Design review of a minibinder against a Streptomyces recombinase domain

The target was a Streptomyces protein containing a resolvase/invertase-type recombinase catalytic domain, and the sequence used may cover only one domain.

Target sequence: MTTDSRPLLFGYLRVLPGMNIDSVVQTHRQLAAFARSRGFVLGNVFVETKWQQLTSWVAMTNRCRRDGVRNVAVPSTEHLSTVAPLADIMCQEIEGDIGGRLWVVLPTAGPAEQEARQ

The starting binder had 87 residues: MSLVDELLKIVKGDKFDDAVRQKLIKMLKELIDEVKEKVKDERERKFLVLYGNAAIDFAESDEGKNDAAKVREALFIAGFAIKRVLN

The two are predicted to dock like this:
């Protein structure tokens, strides 16, 4: 029995102001479509409902280290921080933390021109 | 209660006026000094200092003065990240 050799991709999103259940579902679908288009298998999608505790972020990073998952996707950099310069710094940090790549799925406002690629 | 725990408690509190914002900025500056002194891993130290200073810059900016919610988020994330490293 062959195993799926495609790399796992975890998703992370925060319930931002103005998001409802339909928005969260649609965002999850967008993460899944991204995974398929880029050759990933979408694993767990971690949803932060109480950003003031960051429990889902911690859970995700722990799972990445435990399971060797090196790819994480967010819908936009706002899910990391609503302050753009801080979101840019977070993009670089998560890549160092998991030893891999952060993917921004919805291209309307990417972090500082995707500097994490450089 | 450690300085970082106190910062996190205050940032989550109901009251967020200019006095609270200035107190939190002062506390975070002290925490950044602790990070520079105590955190041995170069990558972690550089990130925490960079993020902490950027959060302070935002909190002191005109935009930050007009958006308490964004400042609270920035200060919380900085404090949380420091707590994970400093114990």
């Amino acid at each position: 029995m062959t195993t799926d050799s495609r790399p796992l991709l975890f998703g992370y999103l925060r319930v931002l102001p103005g998001m409802n259940i339909d928005s969260v579902v649609q965002t999850h679908r967008q993460l899944a479509a991204f995974a398929r288009s880029r050759g990933f298998v979408l694993g767990n999608v971690f949803v932060e409902t109480k950003w003031q505790q960051l429990t889902s972020w911690v859970a995700m990073t722990n799972r990445c280290r435990r399971d060797g998952v090196r790819n994480v996707a967010v819908p936009s950099t706002e899910h990391l921080s609503t302050v753009a310069p801080l979101a840019d710094i977070m993009c670089q940090e998560i890549e160092g933390d998991i030893g891999g790549r952060l993917w921004v799925v919805l291209p309307t406002a990417g972090p500082a021109e995707q500097e994490a690629r450089q | 209660m450690s300085l970082v725990d106190e910062l996190l408690k205050i940032v989550k509190g109901d009251k967020f006026d200019d006095a609270v914002r200035q107190k939190l900025i002062k506390m975070l500056k002290e925490l950044i000094d602790e990070v520079k002194e105590k955190v041995k891993d170069e990558r972690e130290r550089k990130f925490l200092v960079l993020y902490g200073n950027a959060a302070i810059d935002f909190a002191e900016s005109d935009e930050g003065k007009n958006d308490a919610a964004k400042v609270r988020e920035a200060l919380f994330i900085a404090g949380f990240a420091i707590k994970r490293v400093l114990n």

The site combined a hydrophobic patch on the target's helices (Leu54, Val58, Leu86, Ile89, Met90) with an acidic edge (Glu93, Asp97) and two loops, Trp51 to Gln53 and Ser81 to Val83. The binder faced it mainly with its third and fifth helices. All structures and outcomes here were computed by comparing predicted complexes, and none was measured. Each design was made from the best one so far, the incumbent.

The first design combined A55D and K70G. In the binder, Ala55 on helix 3 had grazed target Leu86, and Lys70 on helix 5 had rested against target Val83. Compared with the incumbent, the pair produced far looser predicted binding. No reliable pose emerged, so the cause was uncertain, though a carboxylate beside a leucine may have been costly.

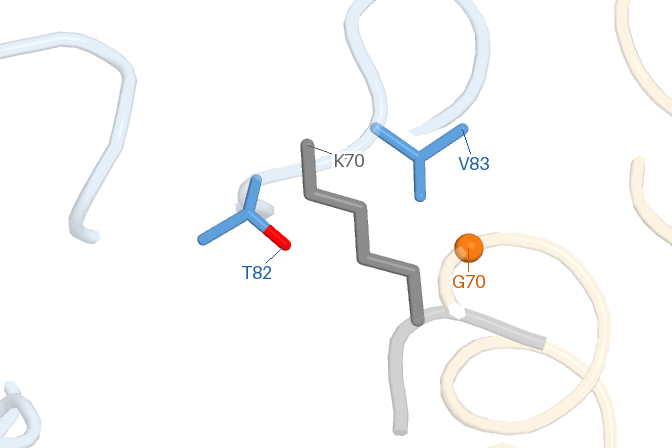
K70G near target Thr82 and Val83, with the old side chain gray, the new one orange and target residues blue. Dashes in these pictures mark polar contacts in a single prediction; only those that persist from model to model count as bonds in the text.

L50W and A55V enlarged two helix 3 residues, where Leu50 had lain against target Ile89 and Ala55 beside Leu86. The short version was likely much worse binding. The binder could not be placed with confidence, perhaps because one or both side chains were too bulky.

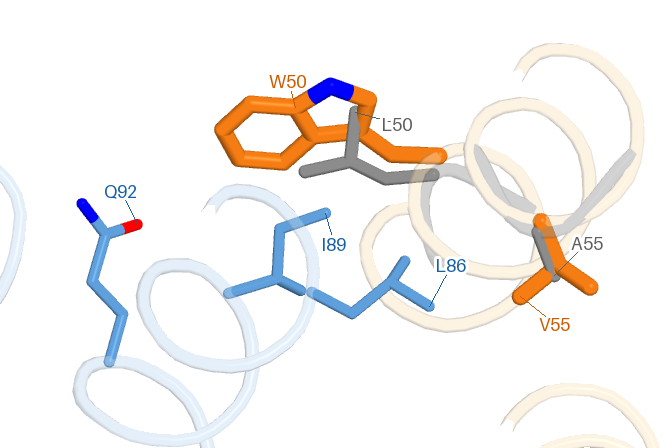
L50W and A55V laid onto the earlier pose, with target Leu86, Ile89 and Gln92.

K12V and F76E replaced a helix 1 lysine that had brushed target Gln52 and a helix 5 ring that had spanned target Trp51 to Leu54. The variant was predicted to leave the binder about as able to bind. Val12 made no lasting contact and Glu76 kept only Gln52, while binder Phe80 gained target Gln53. The ring's broad contact apparently added little in this setting.

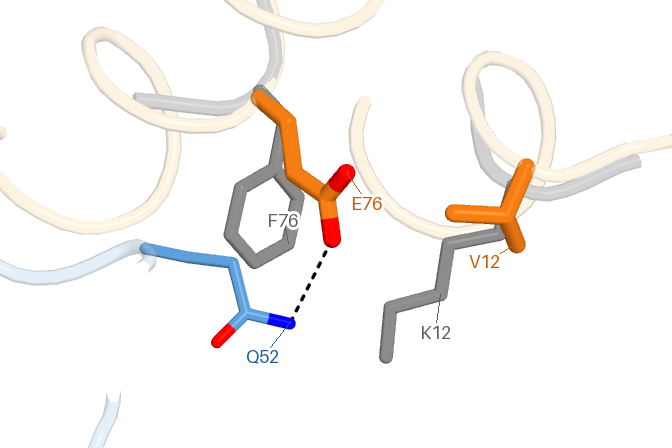
F76E and K12V beside target Gln52, with the old binder laid onto the new pose.

K12L came with R43Y. Lys12 had skimmed target Gln52, and Arg43 on helix 3 had formed a salt bridge with target Glu93 and touched Gly96. Against the incumbent, these replacements gave looser modelled binding. Leu12 settled against Gln52, and Tyr43 hydrogen-bonded to the backbone of target Glu93 and Asp97. Those contacts may not have repaid the loss of positive charge at the acidic edge.

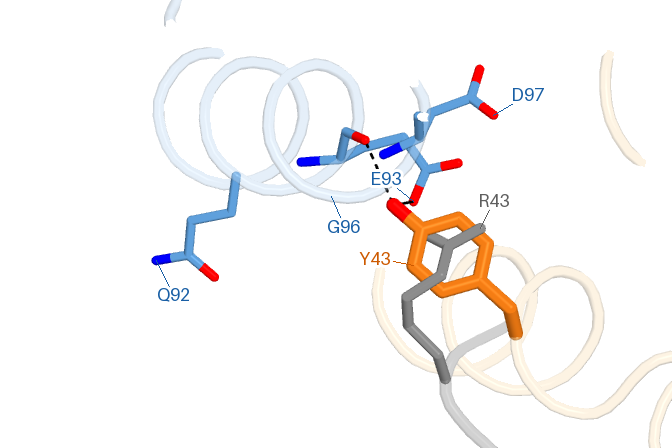
R43Y with target Gln92, Glu93, Gly96 and Asp97.

F76I alone replaced the ring lying along target Trp51 to Leu54. In short, the prediction was better binding, and this design became the incumbent. Ile76 held Trp51 and Gln52, binder Ile77 reached Trp51, and binder Phe80 moved from Leu54 to Gln52 and Gln53. The smaller hydrophobic side chain seemingly let its neighbours fit the loop, although binder Arg43 lost its bridge to target Glu93.

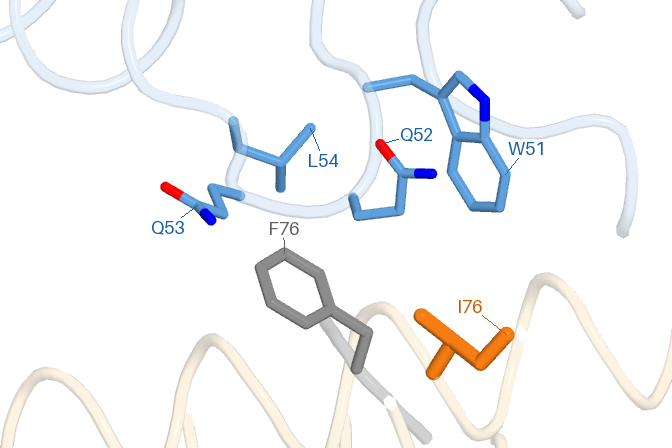
F76I with target Trp51, Gln52, Gln53 and Leu54.

A69R and R84K both lay on helix 5. Ala69 had had no regular partner, and Arg84 had hydrogen-bonded to the backbone of target Gln53. The variant was expected to leave the binder better able to bind, and both replacements were carried forward with F76I. Arg69 found no stable contact and Lys84 only grazed target Gln53 and Thr55, which did not explain the gain. It may have arisen elsewhere, as binder Lys46 now paired with target Glu93 and binder Phe47 reached target Leu54 and Met90.

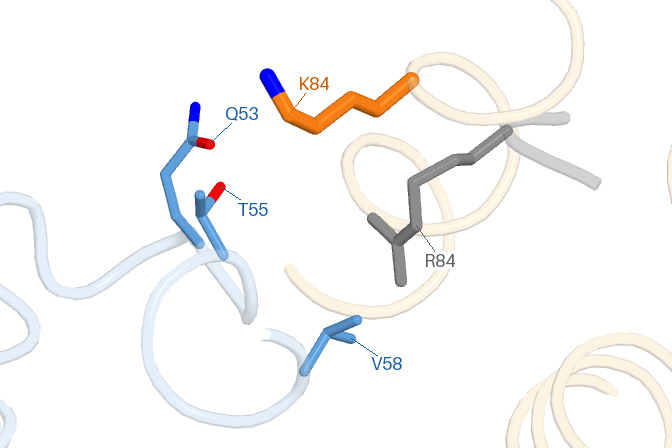
R84K with target Gln53, Thr55 and Val58.

K46G and F47S removed that lysine's bridge to target Glu93 and the ring lying against target Leu54, Ile89, Met90 and Glu93. Relative to the incumbent, they produced looser computed binding. The pose shifted, Gly46 had no consistent partner, and Ser47 hydrogen-bonded to Glu93. That bond was probably a poor exchange for a charge pair and hydrophobic cover.

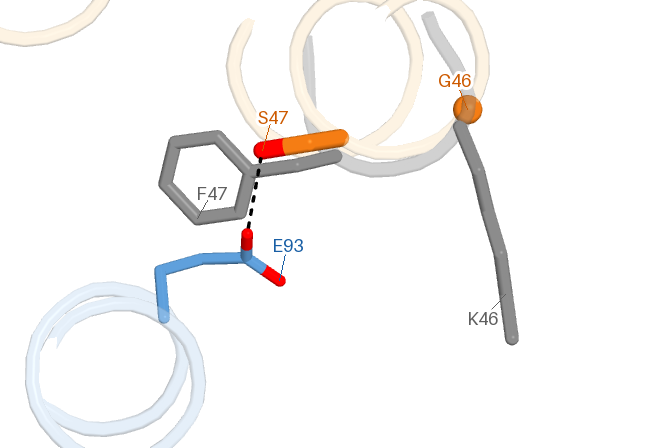
F47S and K46G beside target Glu93, with the old binder laid onto the new pose.

A55K was paired with E73F. Ala55 had sat against target Leu86, and Glu73 on helix 5 had hydrogen-bonded to the side chain and backbone of target Thr82. The short version was likely far worse binding. No dependable pose was found. Phenylalanine could not have made those bonds, and lysine may have crowded Leu86.

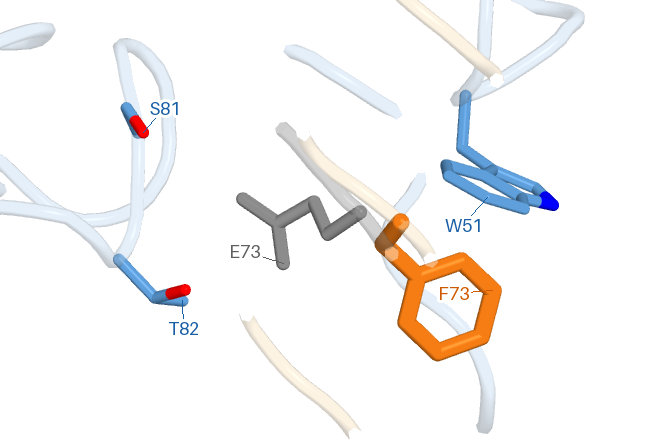
E73F laid onto the earlier pose, with target Trp51, Ser81 and Thr82.

R43H and A55M altered an arginine that now bridged to target Asp97, close to target Arg65, and the alanine against target Leu86. The variant was predicted to leave the binder much less able to bind, again without a trustworthy pose. Aspartate, valine, lysine and methionine at binder position 55 had all shared this result, suggesting little room there, although none was tested alone.

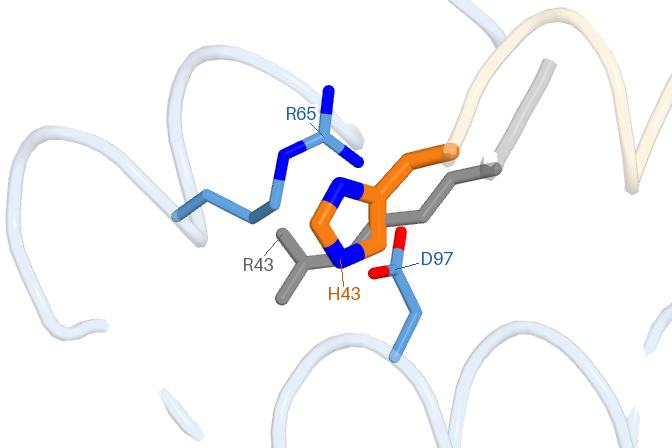
R43H with target Arg65 and Asp97.

F58Y and F80T changed two binder rings, Phe58 on helix 3 against target Val83 and Phe80 on helix 5 against target Gln52. Compared with the incumbent, they yielded looser predicted binding. Tyr58 kept Val83 and Thr80 touched Gln52 and Gln53, but binder Phe47 lost target Ile89. Either the added hydroxyl or the smaller residue at 80 could have unsettled the packing.

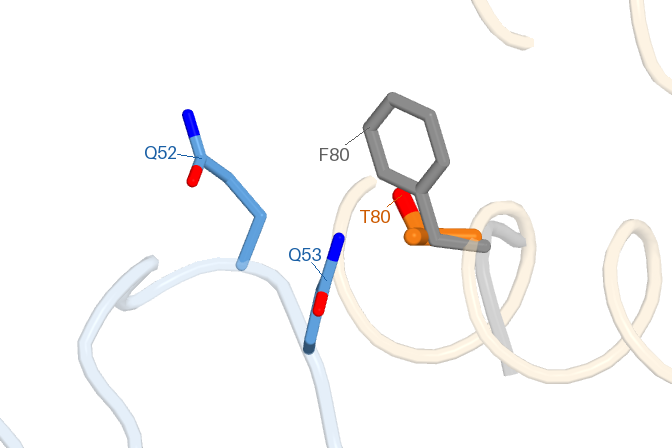
F80T with target Gln52 and Gln53.

Y51F and F58Y removed a hydroxyl from Tyr51, which had lain on target Leu86 and Met90, and added one to the ring beside target Val83. In brief, binding was expected to be worse. Phe51 added target Leu54 and Tyr58 retained Val83, so the contacts offered no explanation. Its presence in two setbacks made F58Y a suspect, without proving it responsible.

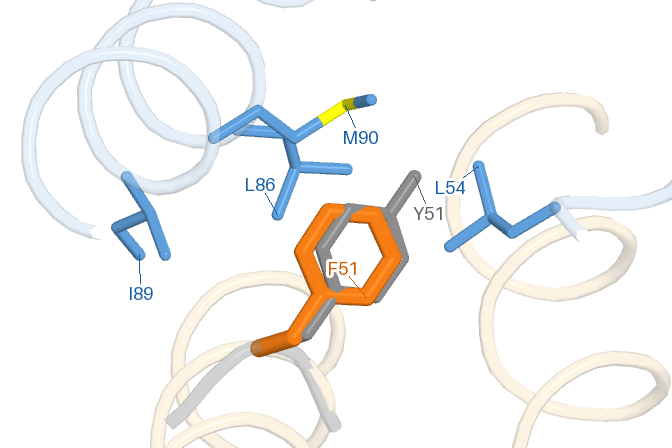
Y51F with target Leu54, Leu86, Ile89 and Met90.

F47Y and E73D were conservative replacements of the binder's ring on the hydrophobic patch and its glutamate at target Thr82. The variant was modelled as far less able to bind. In a shifted pose, Tyr47 hydrogen-bonded to target Asp97 and traded Leu54 and Ile89 for Trp57 and Thr61, while Asp73 merely brushed target Val83. The shorter acid may have fallen short of Thr82, and the hydroxyl may have drawn the ring aside.

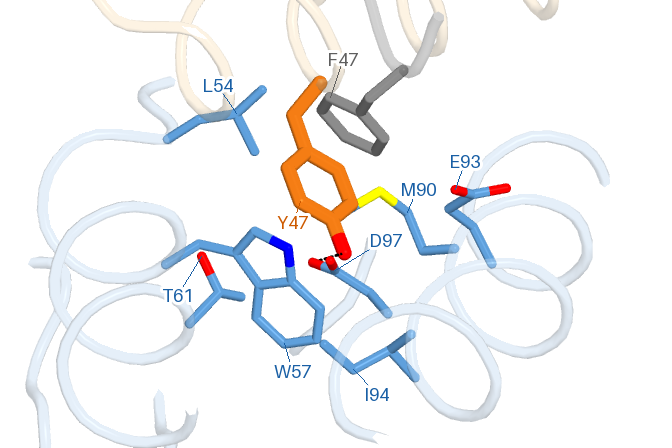
F47Y with target Leu54, Trp57, Thr61, Met90, Glu93, Ile94 and Asp97.

I76F restored the original ring where isoleucine had touched target Trp51. Set against the incumbent, it produced far looser computed binding. Phe76 lay on target Gln52 and Gln53, the binder moved, and its Arg43 and Lys46 lost their bridges to target Asp97 and Glu93. Extra bulk at the loop apparently disturbed charge pairing across the interface.

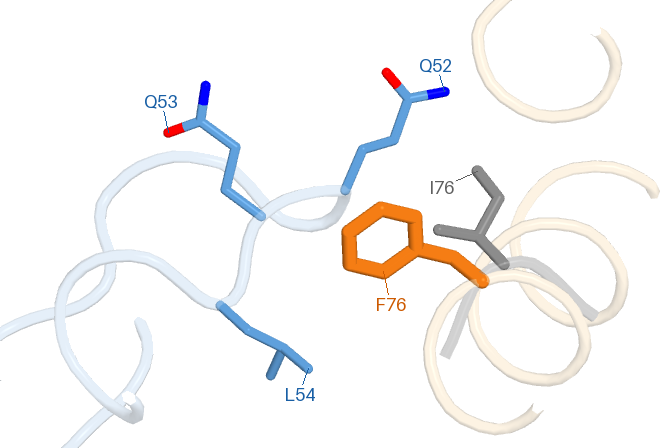
I76F with target Gln52, Gln53 and Leu54, the old binder laid onto the new pose.

F47P replaced the ring covering target Leu54, Ile89, Met90 and Glu93. The short version was a prediction of worse binding. Pro47 touched only Glu93, the pose changed, and the same salt bridges disappeared. Lost hydrophobic cover was a likely cause, as with serine, and proline may also have strained helix 3.

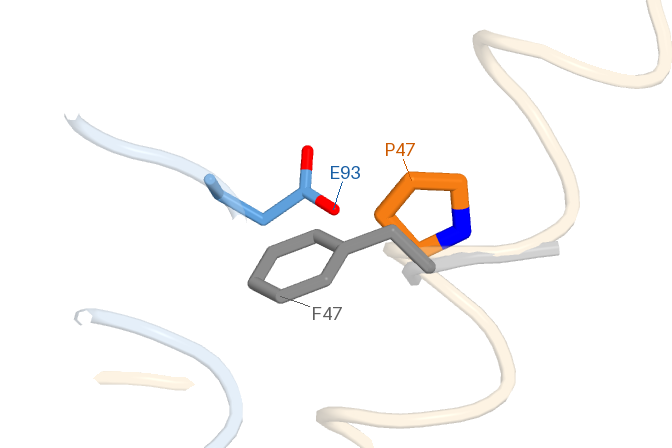
F47P beside target Glu93, with the old binder laid onto the new pose.

R43Y and F58V replaced the arginine paired with target Asp97 and the ring on target Val83. The variant was expected to leave the binder much less able to bind. Tyr43 spread over target Val58, Arg65, Glu93 and Asp97 and hydrogen-bonded to Thr61, while Val58 of the binder met target Val83 and Pro85. Binder Phe47, Ala55 and Ile76 lost target Ile89, Leu86 and Trp51 respectively, so the new contacts seemingly displaced more useful ones.

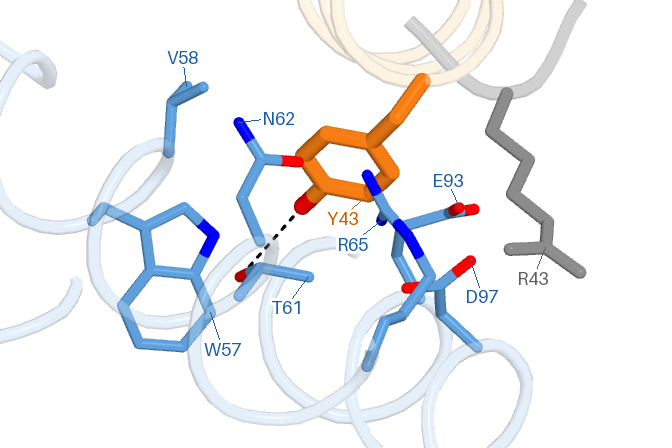
R43Y with target Trp57, Val58, Thr61, Asn62, Arg65, Glu93 and Asp97.

Y51K was combined with I76F. Tyr51 had rested on target Leu86 and Met90, and Ile76 on target Trp51. Compared with the incumbent, the pair produced tighter predicted binding, and both were kept. In a new pose, Lys51 lay along target Leu86 and Ile89 and took over the Glu93 salt bridge from binder Lys46, while Phe76 covered target Gln52 to Leu54. Since I76F alone had fared far worse, Y51K made the difference in this background. Lysine probably suited the boundary, with its aliphatic stem on the hydrophobic patch and its charge at the acidic edge.

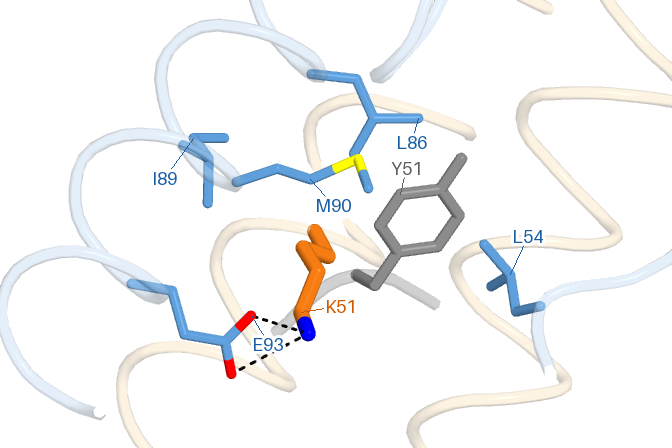
Y51K with target Leu54, Leu86, Ile89, Met90 and Glu93.

F80H changed a ring now resting on target Leu54 and Val58. The short version was likely no real change in binding, and the incumbent stayed. His80 kept Leu54 alone, while binder Val11 gained target Trp51. A smaller, more polar ring seemed acceptable here.

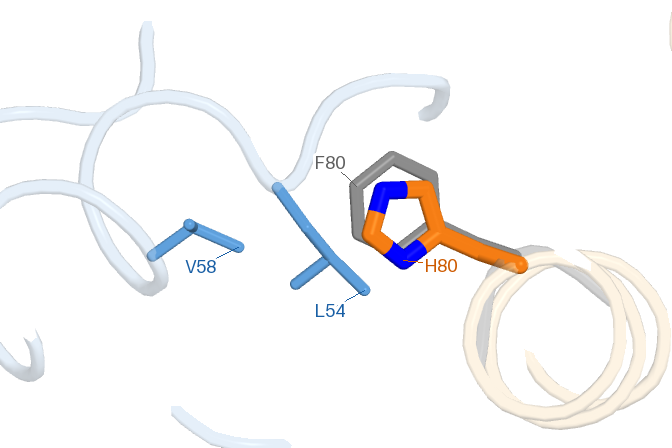
F80H with target Leu54 and Val58.

R72K replaced a helix 5 arginine lying against target Trp51. The variant was predicted to leave the binder about as able to bind, and was not adopted. Lys72 kept that contact, suggesting that either long, positive side chain could lie against the indole.

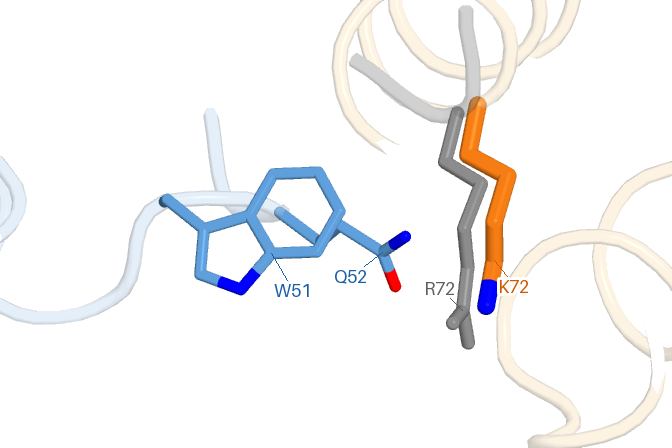
R72K with target Trp51 and Gln52.

The best design overall was the one made by Y51K with I76F, and it was predicted to bind far better than the start, with a confidently modelled interface. Position 76 having returned to phenylalanine, its net replacements were Y51K, A69R and R84K.

Final sequence: MSLVDELLKIVKGDKFDDAVRQKLIKMLKELIDEVKEKVKDERERKFLVLKGNAAIDFAESDEGKNDARKVREALFIAGFAIKKVLN

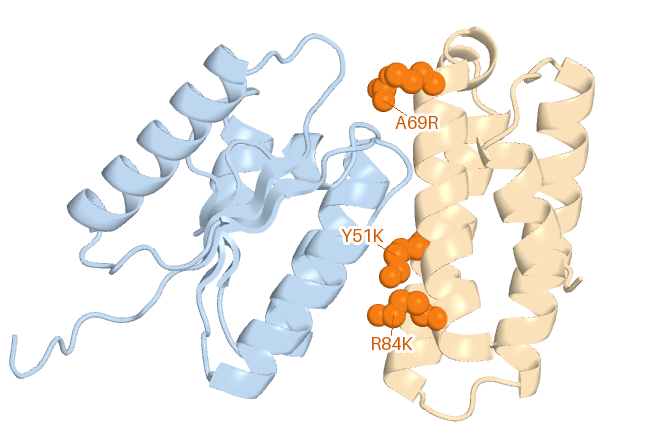
The whole final complex, with the target pale blue, the binder pale orange and side chains that differ from the start as orange spheres.

The predictions favored a binder whose helix 3 covered the hydrophobic patch and brought positive charge to the acidic edge. That meant Phe47 and Leu50 on target Ile89, Phe58 on target Val83, Lys51 reaching target Glu93, and Arg43 paired with target Asp97. On helix 5 they favored Glu73 hydrogen-bonded to target Thr82, joined in the final pose by Arg69, and hydrophobic residues at 76, 77 and 80 around target Leu54. Binder position 76 depended on position 51, with isoleucine preferred alongside tyrosine and phenylalanine doing well alongside lysine. Histidine at 80 and lysine at 72 were tolerated.

The predictions went against designs that enlarged binder Ala55, replaced Phe47 or Phe58, took the charge from Arg43, or shortened or removed the acid at 73. Apart from Phe47, those cautions rested on paired replacements and were less certain for any one position.